The starting design is a nanobody of 122 residues, modelled against a PRD domain-containing protein from Algoriphagus.

Target sequence: METKKINSEPLSYFLTLSPGILTETKDFLFDLMEETARAQSIPADRKEDRIYLISHLHRLFAGLEKQRQ

Starting nanobody: QVQLVESGGGVVQAGGSLRLSCAASGSISKYSILAWYRQAPGNVRRLVAAIYVGSDFINYEDSVRGRFTISRDNAENTVSLQMNSLKPEDTAIYYCNVKTGFRFSSNREESWGQGTQVTVSS

Computed backbone of the complex, before any changes:
């Protein structure tokens, strides 16, 4: 099964936004999970879906941060 | 799909502690959400605590925050709930739950245990 290539240009642009962008994004995503969990206006099943997706984005950026050393 | 068996429930006086354990019949490493729910008599089952394994983020119900601690052990395939400073309102059947994805995923797997009773006397 062939793996499709993903164009890296969007990531390259994102990395130019600040020297600490990967750390800043990772930390923001973690804070967003906390804010979502505490939000009174969000139904529980929507909270679960949102936190699930944000948690995997957080893992992605933590991995990219580690790769950059 | 794994089978889940809860243990560690019982009767305890207010202010006491209990540790619940959830043993899985197989590896829990594929699940992204590990949770405990509880159901008091006449009420719906409600979330107590969840681990979102991707980020190690932990969500607690407000009424248990600071008193309960959820944890997991992938080597032992267990999910645990340490319950401290127990109150009569914590009386419920506690259920272990694991999920692979969000509710819209076509590959979502979910398992529930049979429950363990926790009774907190005043």
């Amino acid at each position: 099964m062939e793996t499709k290539k993903i164009n890296s240009e969007p990531l390259s642009y994102f990395l130019t936004l600040s020297p600490g962008i990967l750390t800043e994004t990772k930390d923001f995503l973690f804070d967003l999970m906390e804010e979502t969990a505490r939000a009174q206006s969000i139904p529980a099943d929507r909270k679960e879906d949102r936190i699930y997706l944000i948690s995997h984005l957080h893992r992605l950026f933590a991995g990219l941060e580690k790769q950059r050393q | 799909q794994v089978q889940l068996v809860e243990s560690g429930g019982g009767v305890v006086q207010a202010g006491g502690s209990l540790r619940l354990s959830c043993a899985a019949s197989g590896s829990i490493s594929k699940y992204s959400i590990l949770a405990w729910y509880r159901q008091a008599p006449g009420n719906v089952r409600r979330l107590v605590a969840a681990i979102y394994v991707g980020s190690d983020f932990i969500n607690y119900e407000d009424s248990v925050r600071g008193r309960f601690t959820i944890s997991r052990d992938n080597a032992e395939n267990t999910v645990s709930l340490q319950m401290n400073s127990l109150k009569p309102e914590d009386t419920a059947i506690y259920y272990c739950n694991v999920k692979t994805g969000f509710r819209f995923s076509s590959n979502r797997e979910e398992s529930w245990g049979q429950g363990t009773q926790v009774t907190v006397s005043s």

Every structure and outcome here is a model's prediction, and none comes from an experiment. We number residues sequentially along each chain, not by an antibody scheme. Both chains have a Y52 and an S55.

The nanobody sits against a helical surface. In CDR1, S32 and I33 lie on target Y52. In CDR2, binder Y52 packs against target I51 and Y52, binder S55 meets target M33, S55 and H58, and F57 covers target F30, M33, E34, A37 and I51. CDR3 faces an acidic stretch, where K99 forms a salt bridge with target E48, and R103 pairs with target D45 and D49.

## Round 1: F102P+F104S

Predicted binding after F102P+F104S is improved, and we carry both mutations forward. In CDR3, proline 102 keeps the phenylalanine's contacts with target D49 and Y52, and trades target L53 for E48. F104 only grazed target D49, whereas serine hydrogen bonds to it. A hydroxyl plausibly suits that carboxylate better than a ring does, though we cannot divide the credit. The gain comes even as binder R103 loses its salt bridge to target D49.

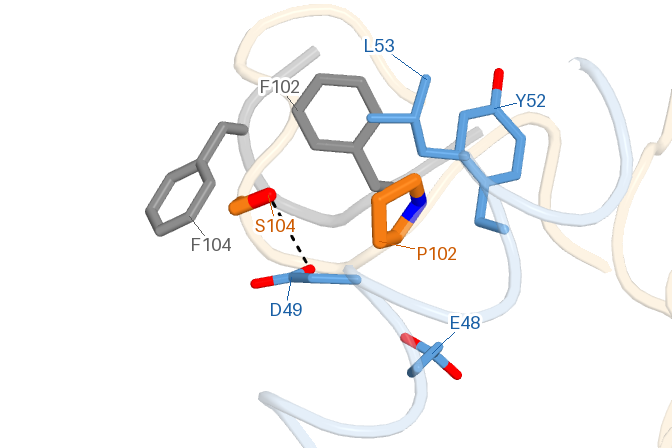
F102P+F104S beside target E48, D49, Y52 and L53, with old side chains in gray, new ones in orange and target residues in blue. Only one of the repeated predictions is pictured each time, with dashes for its possible hydrogen bonds; the discussion ignores those that don't recur across predictions.

## Round 2: S55M

Our calculations indicate that S55M strongly disfavors complex formation. The binder's serine fits against target S55 and H58, but with methionine the model finds no reliable placement for the nanobody. The longer side chain probably lacks room.

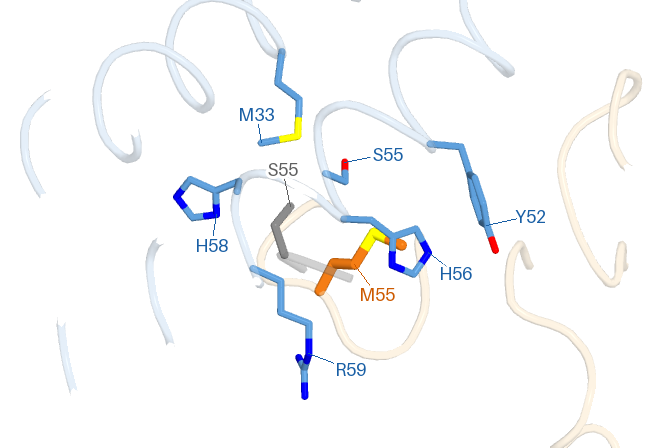
S55M with target M33, S55, H58 and their neighbors.

## Round 3: I33R+G54S+R103K

If we introduce I33R+G54S+R103K, binding is expected to weaken. R33 gains a salt bridge to target E48 but gives up isoleucine's packing on target Y52. S54 hydrogen bonds to target H56 and packs on R59. K103 makes no lasting contact, where arginine had a backbone hydrogen bond to target E48, and binder S104 loses its bond to target D49. These losses may outweigh the new polar contacts.

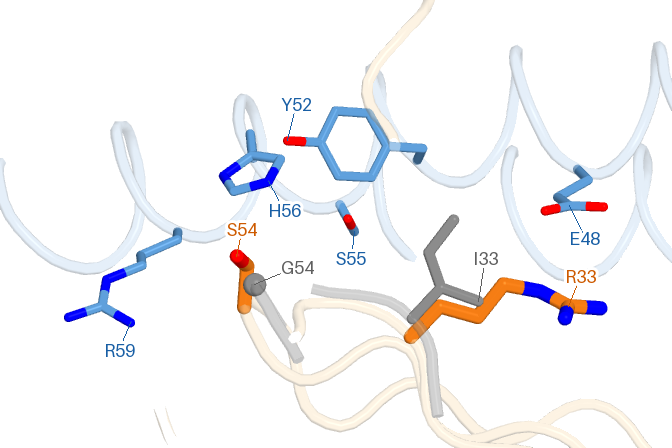
G54S and I33R with target E48, Y52, H56 and R59.

## Round 4: Y52E

Predicted binding after Y52E is sharply reduced. The binder's tyrosine lies across target E48, I51 and Y52, and with glutamate no dependable pose emerges. We have removed a broad ring and put a negative charge near target E48, and either could be costly.

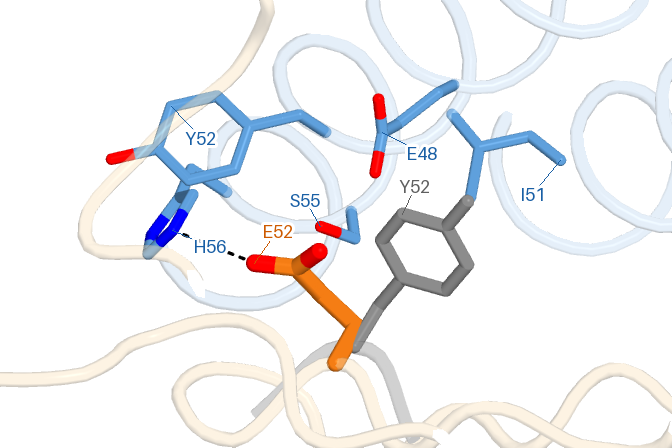
Binder Y52E with target E48, I51 and Y52.

## Round 5: Y52F+K99R

By our calculations, Y52F+K99R disfavors the complex. Phenylalanine touches the same target residues as the tyrosine. R99 keeps the salt bridge to target E48 but loses lysine's packing there, and binder N59 comes away from target A37. Both swaps are conservative, and we cannot tell whether the missing hydroxyl or the bulkier cation matters more.

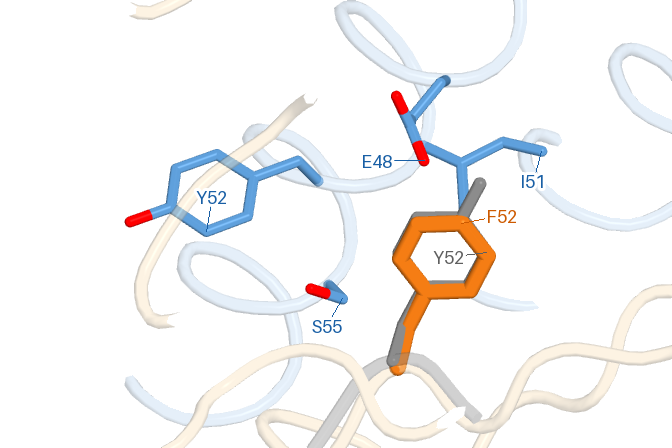
Binder Y52F with target E48, I51, Y52 and S55.

## Round 6: F57L

With F57L in the binder, binding is expected to weaken greatly. The phenylalanine spans the largely nonpolar patch around target F30, M33, A37 and I51, and leucine leaves the model unsure where the nanobody belongs. Hydrophobicity alone seems insufficient without the ring's broad, flat face.

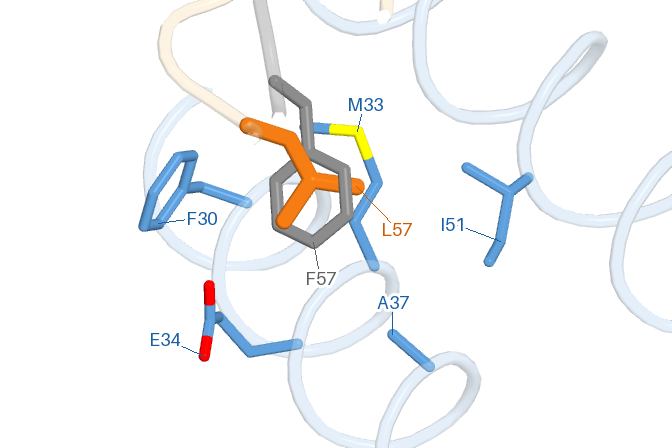
F57L with target F30, M33, E34, A37 and I51.

## Round 7: I33V+T100L+G101R

Computed binding after I33V+T100L+G101R is reduced. The shorter valine now only brushes target E48 and Y52. L100, like the threonine, hardly reaches target Y52. R101 does pack on that ring, which glycine scarcely touched, but binder P102 loses target D49. Thinner packing at 33 and a disturbed CDR3 are both possible causes.

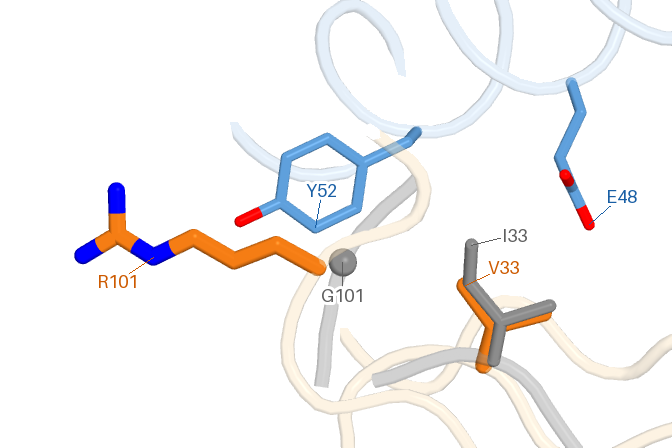
I33V and G101R with target E48 and Y52.

## Round 8: Y52D+S55N

The calculations indicate that Y52D+S55N heavily disfavors association, and they yield no trustworthy pose. Aspartate replaces the ring on target I51 and Y52, bringing an acid near target E48, as in round 4. Asparagine adds bulk where serine meets target H58. Either change might be enough.

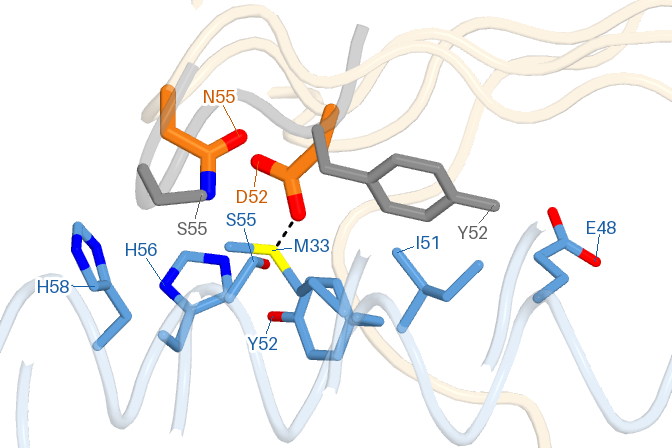
Binder Y52D+S55N with target E48, I51, Y52, S55 and H58.

## Round 9: S32P+I58L+R103A

If we make S32P+I58L+R103A, binding is predicted to improve, and this becomes the best design so far. P32 still packs on target Y52, though serine's hydrogen bond to target H56 is gone. Position 58 has no stable target contact with either side chain.

A103 keeps the backbone hydrogen bond to target E48, adds one to D49 and packs on D45. Binder S104 gains a backbone bond to target D49, and binder R108 forms a salt bridge with target E48. Alanine may let CDR3 settle closer to the acidic stretch, although no variant tests it alone.

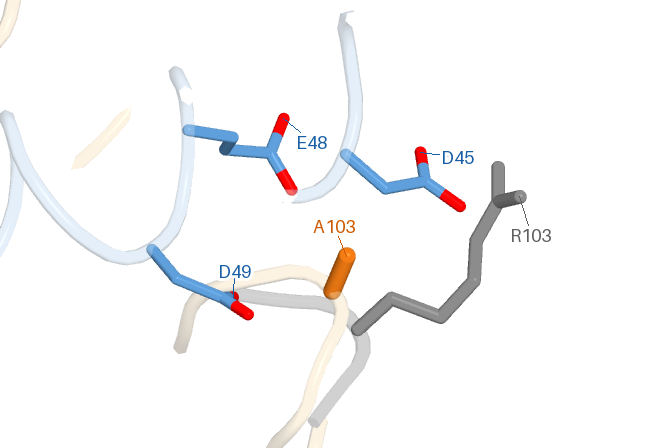
R103A with target D45, E48 and D49.

## Round 10: F57V

Predicted binding after F57V falls steeply. Valine is smaller still than leucine, and again no convincing pose appears. This supports the inference that the patch around target F30, M33 and I51 needs the reach of phenylalanine.

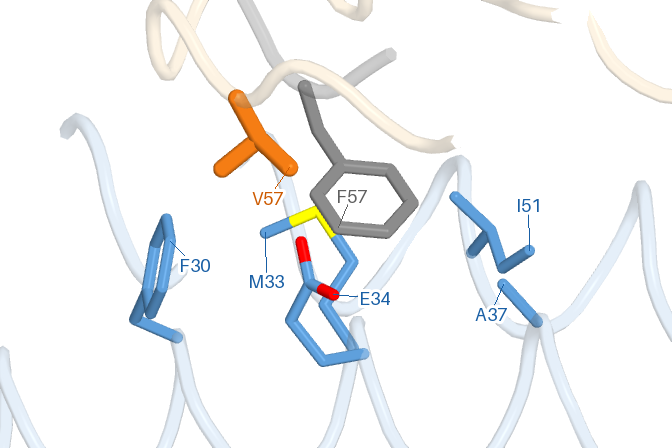
F57V with target F30, M33, E34, A37 and I51.

## Round 11: P102W

Our calculations indicate that P102W strongly disfavors the complex. Tryptophan packs on target D49, Y52 and L53, as the original phenylalanine did, and loses proline's contact with E48. Binder A103 loses its packing on target D45 and its backbone bond to E48, while binder S104 loses its backbone bond to target D49. Compact, rigid proline probably holds the loop in a shape that supports those bonds.

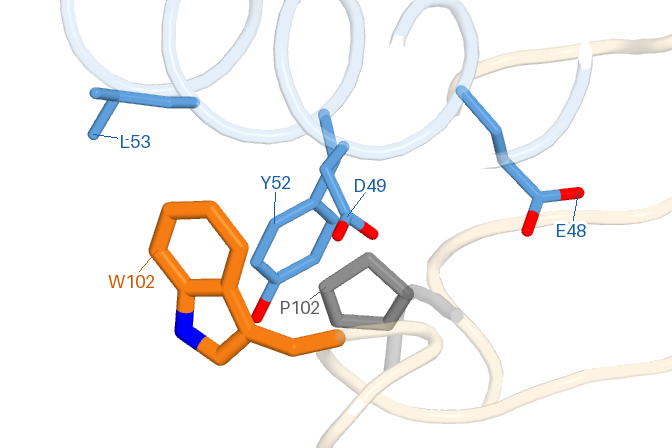
P102W with target E48, D49, Y52 and L53.

## Round 12: Y52L+S55N+A103K

Introduce Y52L+S55N+A103K, and binding is expected to be much weaker. The model cannot settle on a pose, so we have no new contacts to inspect. Leucine removes the ring against target Y52, asparagine enlarges the residue beside target H58, and lysine replaces the alanine on target D45. A positive charge facing the acidic stretch does not rescue this combination.

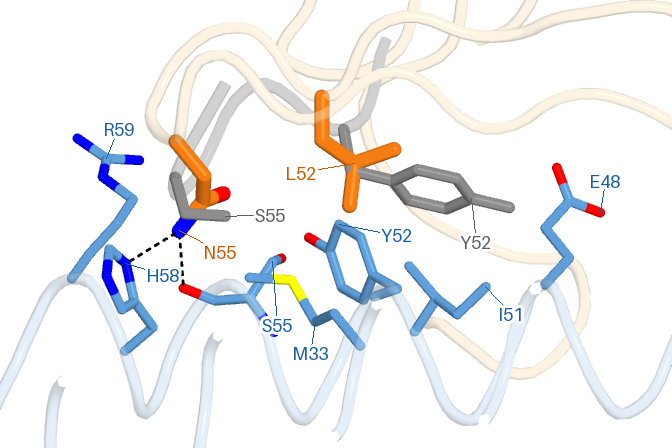
Binder S55N and Y52L with target I51, Y52, S55 and H58.

## Round 13: G54A

Predicted binding after G54A is improved, and alanine joins the best design so far. Glycine only skims target S55, H56 and R59, while alanine packs against them. Here we can credit a single mutation, whose methyl group likely fills a small gap. Serine also reached target H56 and R59 in round 3, but its companion mutations obscure its own effect.

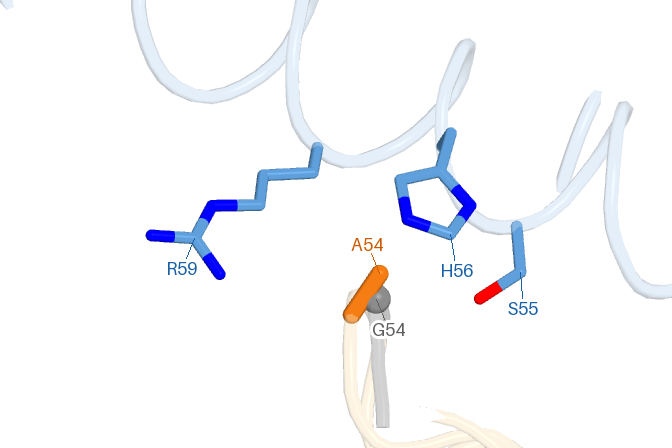
G54A with target S55, H56 and R59.

## Round 14: A54H+S55Q+P102Y

In our calculations, A54H+S55Q+P102Y greatly disfavors complex formation, leaving no credible pose. In the best design so far, A54 packs by target H56, binder S55 hydrogen bonds to target S55, and P102 rests on target E48, D49 and Y52. Each small residue becomes a much larger one, so crowding is a reasonable guess.

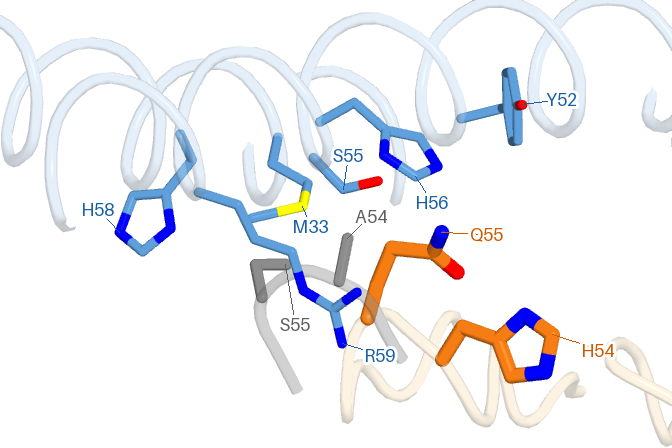
Binder S55Q and A54H with target S55, H56, H58 and R59.

## Round 15: Y52K+F57E+P102I

With Y52K+F57E+P102I, binding is predicted to weaken severely, and the nanobody's position becomes uncertain. Charged side chains replace both CDR2 rings that packed on target I51, and isoleucine removes proline's backbone constraint beside target D49. Losing the aromatic packing could explain this, but the effects cannot be separated.

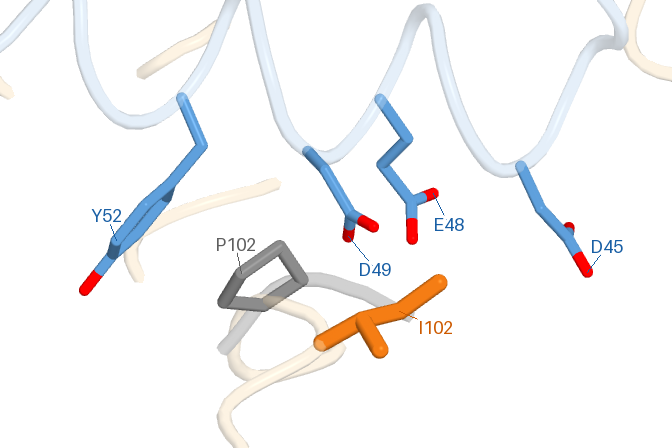
P102I with target D45, E48, D49 and Y52, the variant laid onto the earlier design's pose.

## Round 16: Y52F+S55R+F57Y

Computed binding after Y52F+S55R+F57Y is far lower, with no well-defined pose. Both rings remain, but tyrosine 57 brings a hydroxyl to the patch around target M33, and arginine replaces the small serine by target H58. Y52F kept its packing in round 5, so suspicion falls more on the other mutations, without singling out either.

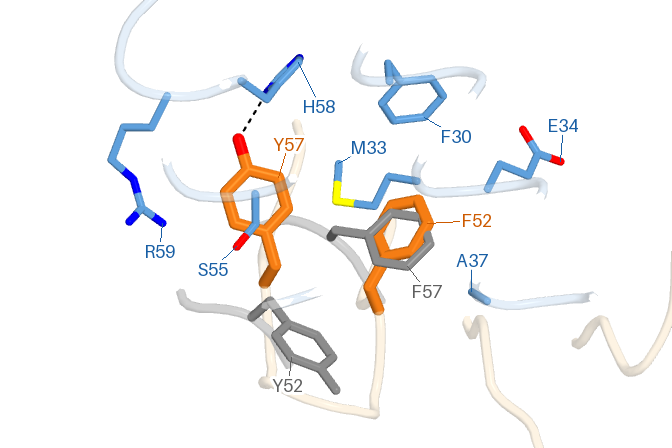
Binder F57Y and Y52F with target F30, M33, A37, S55 and H58.

## The final design

The best design overall comes from round 13 and carries S32P+G54A+I58L+F102P+R103A+F104S. It is predicted to bind far better than the start, and the model is confident in its interface.

Final sequence: QVQLVESGGGVVQAGGSLRLSCAASGSISKYPILAWYRQAPGNVRRLVAAIYVASDFLNYEDSVRGRFTISRDNAENTVSLQMNSLKPEDTAIYYCNVKTGPASSSNREESWGQGTQVTVSS

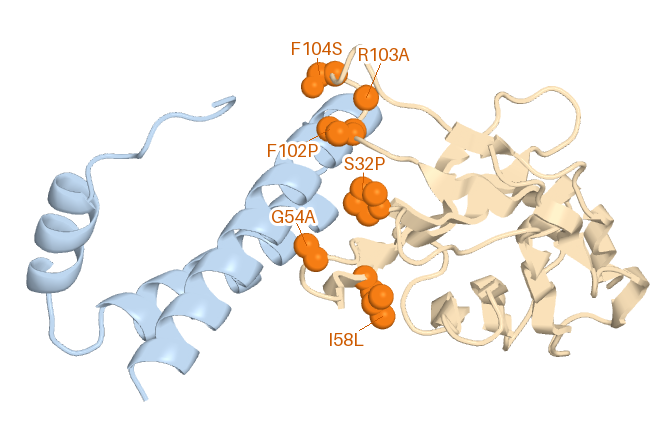
The whole final complex, with the target in pale blue, the binder in pale orange and side chains that differ from the start as orange spheres.

So what does this target want? The predictions favor two aromatic anchors in CDR2: phenylalanine at 57 on the patch around target F30 and M33, and tyrosine at 52 against target E48, I51 and Y52. Between them, they favor small residues, alanine at 54 and serine at 55. In CDR1, the preferred design keeps isoleucine at 33 and has proline at 32, both on target Y52.

Along target D45, E48 and D49, the predictions favor a compact CDR3 of P102, A103 and S104, hydrogen bonding largely through its backbone, with binder K99 and R108 supplying salt bridges to target E48. They argue against an aliphatic residue at binder position 57, an acid at 52, bulk at 55 and a large ring at 102. Although this stretch of the target is acidic, no variant that adds positive charge is predicted to bind better.